Engineer: A leucine on one of the target's helices lies against three aromatic side chains of our starting antibody Fv. The target is a bacterial DUF7660 domain-containing protein, possibly just one domain of it.

Target sequence: MNTKEINTRDDFIKFLENLSSNARNNRSEWESKDLPSYFESMASWVEDMDGYYLNQKLPVPENVNWTFIADILMAARVYE

Starting antibody: VH: QVQLVQSGAEVKKPGSSVKVSCKASGGKFIFSKYSWVRQAPGQGLEYLGEVAPFDDTINYNKKFKGRVTITADKSTSTAYMELSSLRSEDTAVYYCARTKYFGSKDGFGFQYWGQGTMVTVSS VL: DVVMTQSPLSLPVTLGQPASISCRSSQSLVASLGYIFLNWFQQRPGQSPRRLIYKASDRSSGVPDRFSGSGSGTDFTLKISRVEAEDVGVYYCMQDLARPDTFGQGTKLEIK

Analyst: Every structure and every effect on binding we discuss is computed, not measured. Numbering runs sequentially along each chain, with no antibody scheme. That leucine is target L54, and its partners are heavy-chain F108 and light-chain Y35 and F37.

Engineer: Heavy-chain F31, in CDR-H1, rests against target V78, Y79 and E80. Is F31I favourable or unfavourable for binding?

Analyst: Neither; it is predicted to be neutral, so the start remains the running best. Isoleucine keeps target V78 and E80 but loses Y79, which suggests that a smaller hydrophobic side chain suffices here.

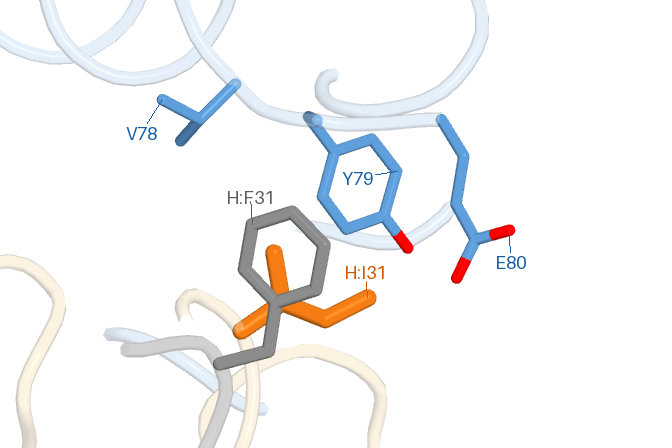
Heavy-chain F31I with target V78, Y79 and E80, showing the old side chain in gray, the new in orange and target residues in blue. Throughout, dashed lines are the polar contacts of just the one model drawn; the description keeps to bonds found in a majority of the models.

Engineer: Light-chain F37, in CDR-L1, touches target L54. How does F37Y change affinity?

Analyst: It lowers predicted affinity, so phenylalanine stays. The mutant has no reliable modelled placement. One possibility is that the added hydroxyl is hard to accommodate beside a nonpolar leucine.

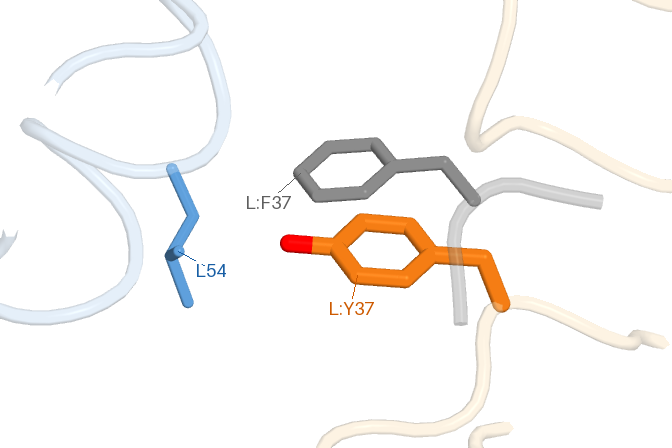
Light-chain F37Y beside target L54.

Engineer: Heavy-chain F108, in CDR-H3, lies against target G51, L54 and N55. Is binding enhanced by F108Y?

Analyst: No, predicted binding is diminished, and the replacement is dropped. The complex is too uncertain to read contacts from, though the hydroxyl may crowd the helix or be buried without a partner.

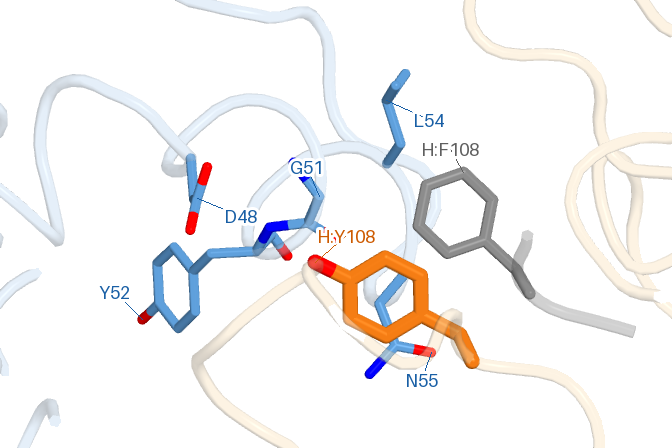
Heavy-chain F108Y with target G51, L54, N55 and their neighbours.

Engineer: Heavy-chain T99, in CDR-H3, has no consistent contact with the target. Is T99G favourable or unfavourable?

Analyst: Unfavourable in the prediction, so threonine stays. No dependable binding geometry emerges, and contacts don't explain the result. Glycine allows more backbone freedom and may loosen the loop.

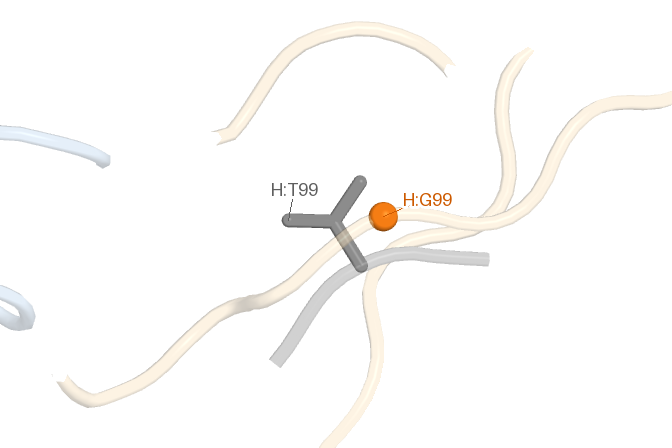
Heavy-chain T99G, with no target residue near enough to draw.

Engineer: Light-chain D96, in CDR-L3, hydrogen-bonds through its backbone to target K57. What does D96L do to affinity?

Analyst: It is expected to leave affinity about the same, and the running best stands. Leucine makes the same bond, presumably because a backbone contact asks little of the side chain.

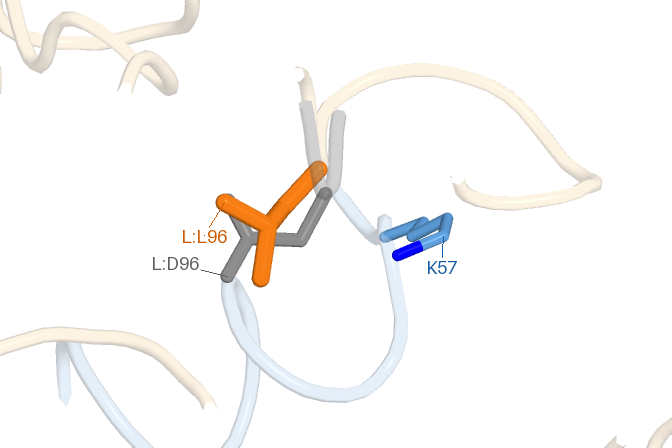
Light-chain D96L beside target K57.

Engineer: Light-chain R99, in the same loop, hydrogen-bonds to the backbone of target Q56 and leans on K57. Does R99T enhance binding?

Analyst: No, computed binding is weaker, so arginine stays. The mutant cannot be placed with confidence. A short, branched threonine plausibly falls short of the residues that arginine reaches.

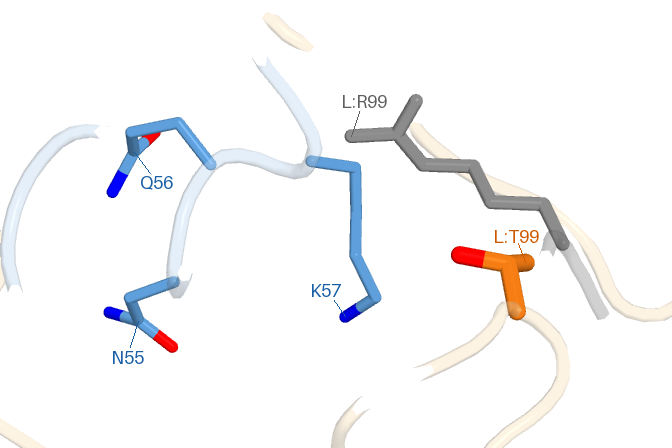
Light-chain R99T with target N55, Q56 and K57.

Engineer: Heavy-chain F102, in CDR-H3, sits among target W45, Y52 and Y79. Is F102L favourable or unfavourable?

Analyst: It is predicted to be favourable, and this mutant becomes the running best. Leucine still touches both tyrosines, and its backbone hydrogen-bonds to target W45. Heavy-chain K100 gains a salt bridge to target D48, while heavy-chain G103 loses its backbone bond there. A smaller side chain may fit this aromatic cluster more easily and let the loop resettle.

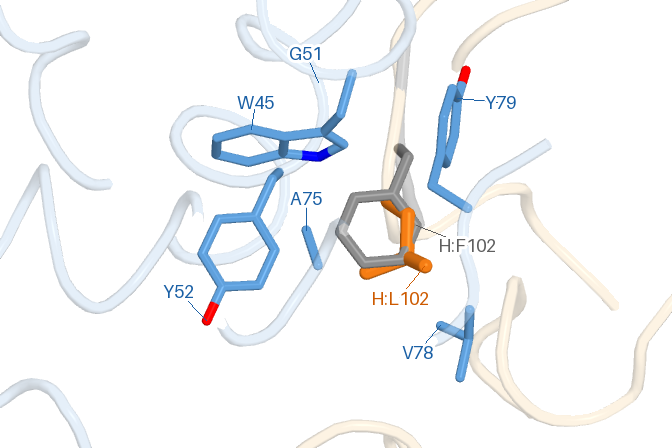
Heavy-chain F102L among target W45, Y52, Y79 and nearby residues.

Engineer: Back at light-chain R99, with its contacts to target Q56 and K57, how does R99F change affinity?

Analyst: Modelled affinity falls, and the replacement is set aside. Phenylalanine finds no lasting contact, and the bridge from heavy-chain K100 to target D48 disappears. The ring may lack the reach needed, and it cannot donate a hydrogen bond.

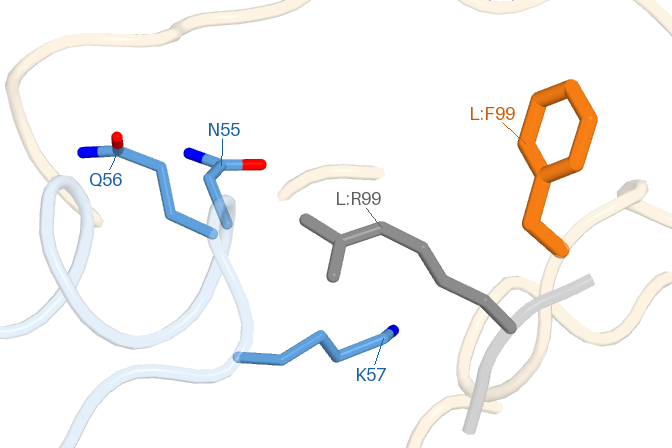
Light-chain R99F with target N55, Q56 and K57.

Engineer: Light-chain Y35, in CDR-L1, touches target D50 and L54 and hydrogen-bonds to D50. Is binding enhanced by Y35F?

Analyst: No, it is predicted to be diminished, so tyrosine stays. The ring keeps target L54 but loses D50, and heavy-chain K100 loses its bridge to target D48. Since only the hydroxyl is removed, its bond to the carboxylate probably helps hold this part of the interface.

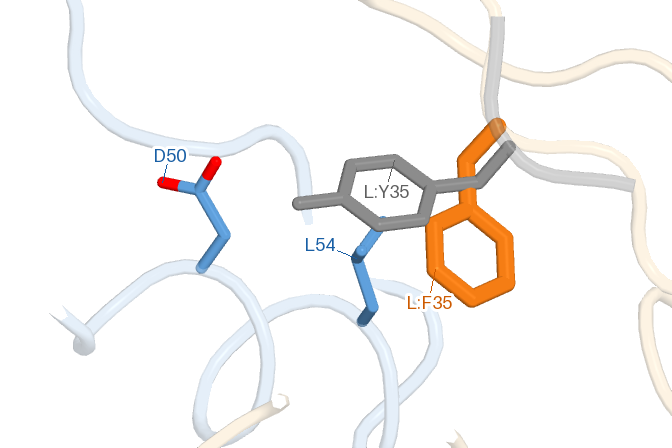
Light-chain Y35F with target D50 and L54.

Engineer: Heavy-chain F108 still covers target G51, L54 and N55. Is F108L favourable or unfavourable?

Analyst: Neither; it looks neutral in the prediction and is not carried forward. Leucine touches only target L54. Hydrophobic contact with that residue may be most of what this position needs, provided nothing protrudes as tyrosine's hydroxyl might.

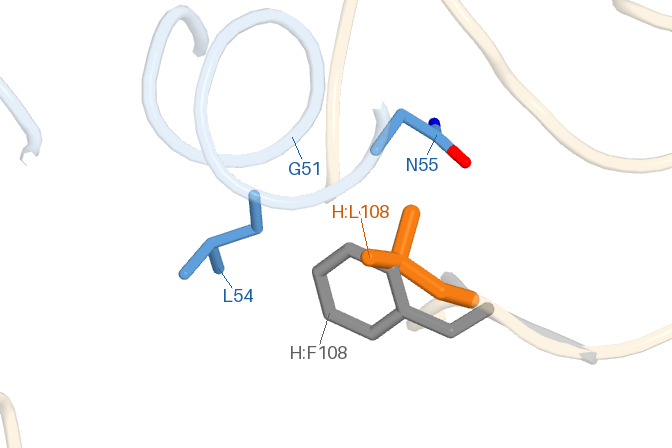
Heavy-chain F108L with target G51, L54 and N55.

Engineer: Light-chain F37 also rests on target L54. How does F37M change affinity?

Analyst: It raises predicted affinity by a large margin and joins heavy-chain F102L in the running best. Methionine only grazes target L54, so its own contact hardly explains the gain. However, light-chain S32 now touches target P59 and hydrogen-bonds to the V60 backbone, while heavy-chain S104 bonds to the backbone of target D48. A flexible side chain may let the surrounding loops settle where a rigid ring obstructs them, which would also fit the tyrosine result.

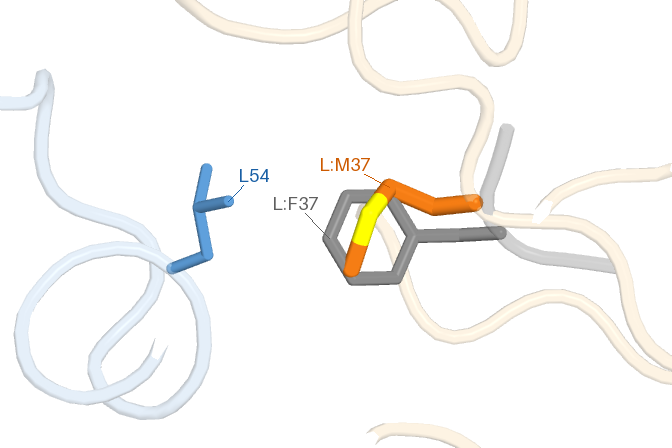
Light-chain F37M beside target L54.

Engineer: Heavy-chain Y101, in CDR-H3, lies against target Y52, N55 and Q56, and its backbone hydrogen-bonds to N55. Does Y101P enhance binding?

Analyst: No, computed binding is greatly diminished, and tyrosine stays. Proline touches target G51, Y52 and N55, but the backbone bond is gone, and heavy-chain F54 loses target M74 and V78. Proline has no amide hydrogen and restricts the backbone, so it probably distorts the loop as well as removing a broad aromatic surface.

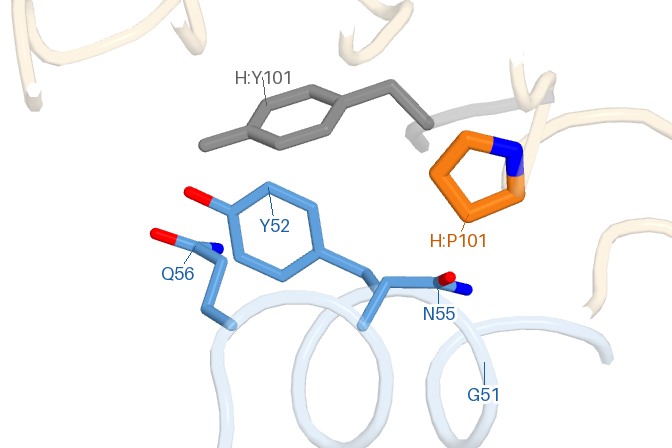
Heavy-chain Y101P with target G51, Y52, N55 and Q56.

Engineer: Next door, heavy-chain K100 has its salt bridge to target D48 and a backbone hydrogen bond to target N55. Is K100S favourable or unfavourable?

Analyst: Neither, by prediction, so the running best keeps lysine. Serine preserves the backbone bond, and heavy-chain K105 takes over the bridge to target D48. That handover may compensate for the lost charge.

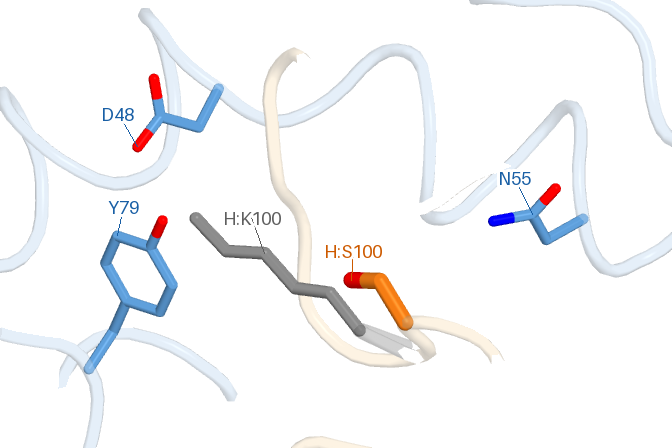
Heavy-chain K100S with target D48, N55 and Y79.

Engineer: Light-chain R99 still bonds to the backbone of target Q56 and touches K57. What does R99W do to affinity?

Analyst: It raises modelled affinity, making this mutant the running best. Tryptophan gives up the hydrogen bond and lies against both target Q56 and K57, with no contact changes elsewhere. Its large indole probably spans a gap that threonine and phenylalanine cannot, while offering a broader surface than arginine.

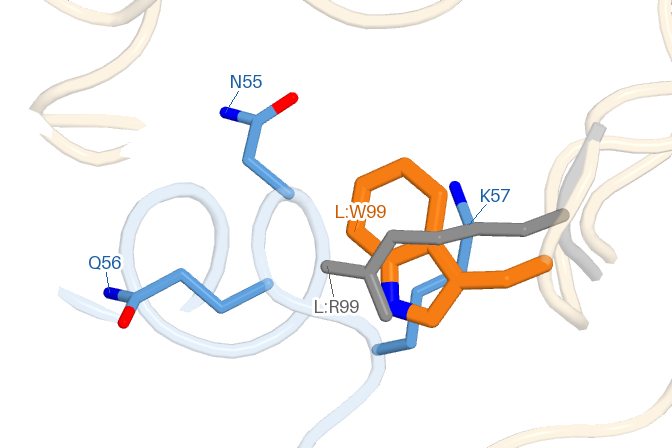
Light-chain R99W with target N55, Q56 and K57.

Engineer: Heavy-chain F54, in CDR-H2, nestles against target Y52, M74, A75 and V78. Is binding enhanced by F54Y?

Analyst: No, predicted binding is essentially unaltered, and phenylalanine stays. Tyrosine keeps target Y52 and hydrogen-bonds to the A75 backbone, but gives up the other nonpolar contacts. The gain and losses may roughly cancel.

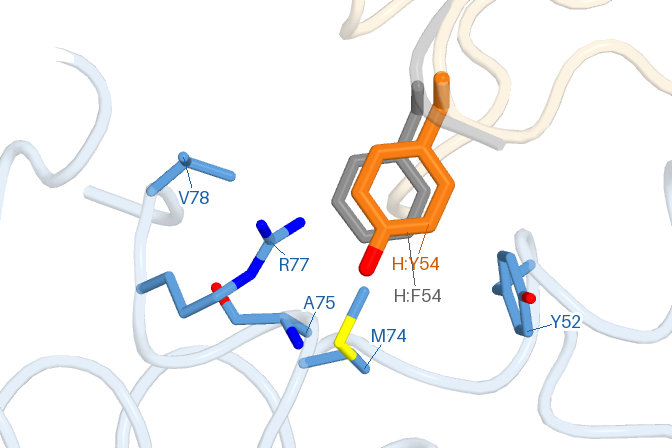
Heavy-chain F54Y with target Y52, M74, A75, R77 and V78.

Engineer: Light-chain D101, in CDR-L3, forms a salt bridge with target K57. Is D101T favourable or unfavourable?

Analyst: Neither; the computed effect is about neutral, and aspartate stays. Threonine makes no stable contact, but light-chain D96 now pairs with target K57. Either aspartate seems able to supply the countercharge.

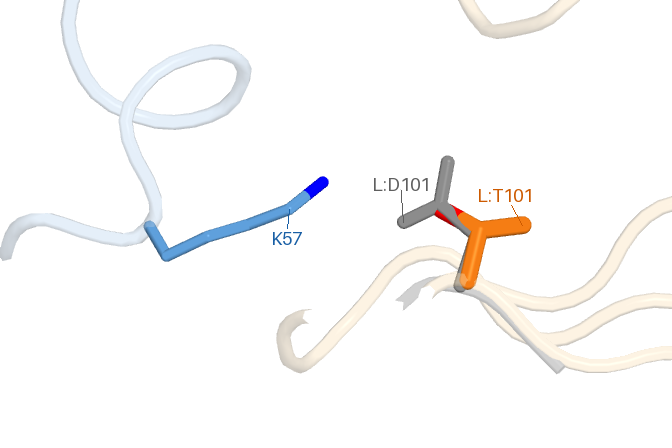
Light-chain D101T beside target K57.

Engineer: Which design comes out best overall?

Analyst: The one carrying heavy-chain F102L with light-chain F37M and R99W. It is predicted to bind far better than the start, and its interface is modelled with confidence.

Its sequence: VH: QVQLVQSGAEVKKPGSSVKVSCKASGGKFIFSKYSWVRQAPGQGLEYLGEVAPFDDTINYNKKFKGRVTITADKSTSTAYMELSSLRSEDTAVYYCARTKYLGSKDGFGFQYWGQGTMVTVSS VL: DVVMTQSPLSLPVTLGQPASISCRSSQSLVASLGYIMLNWFQQRPGQSPRRLIYKASDRSSGVPDRFSGSGSGTDFTLKISRVEAEDVGVYYCMQDLAWPDTFGQGTKLEIK

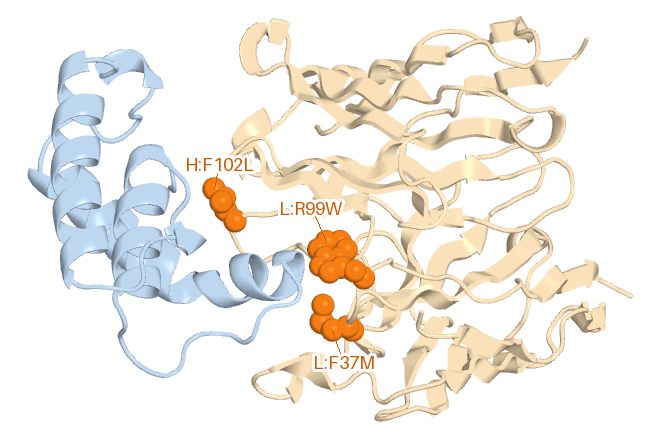
The whole final complex, with the target pale blue, the antibody pale orange and the side chains that differ from the start as orange spheres.

Engineer: So what does this target want from a binder?

Analyst: The predictions favour hydrophobic cover of its helical surface without crowding. Around target L54, that means flexible methionine at light-chain 37, phenylalanine or leucine at heavy-chain 108, and tyrosine at light-chain 35, whose hydroxyl reaches target D50. Against target Y52 and Y79, they prefer leucine to phenylalanine at heavy-chain 102. Beside it, heavy-chain Y101 supplies backbone bonds to target Y52 and N55, while heavy-chain I30, F31 and F54 cover target V78. Target Q56 and K57 suit a long, broad side chain at light-chain 99, with tryptophan the best of those compared.

Target D48 and K57 both have oppositely charged partners in the best design, though a neighbouring antibody residue can apparently stand in for either partner. The predictions argue against tyrosine at light-chain 37 or heavy-chain 108, removing the hydroxyl of light-chain Y35, and threonine or phenylalanine at light-chain 99. They also disfavour replacements likely to disturb the CDR-H3 backbone: glycine at heavy-chain 99 and, above all, proline at heavy-chain 101.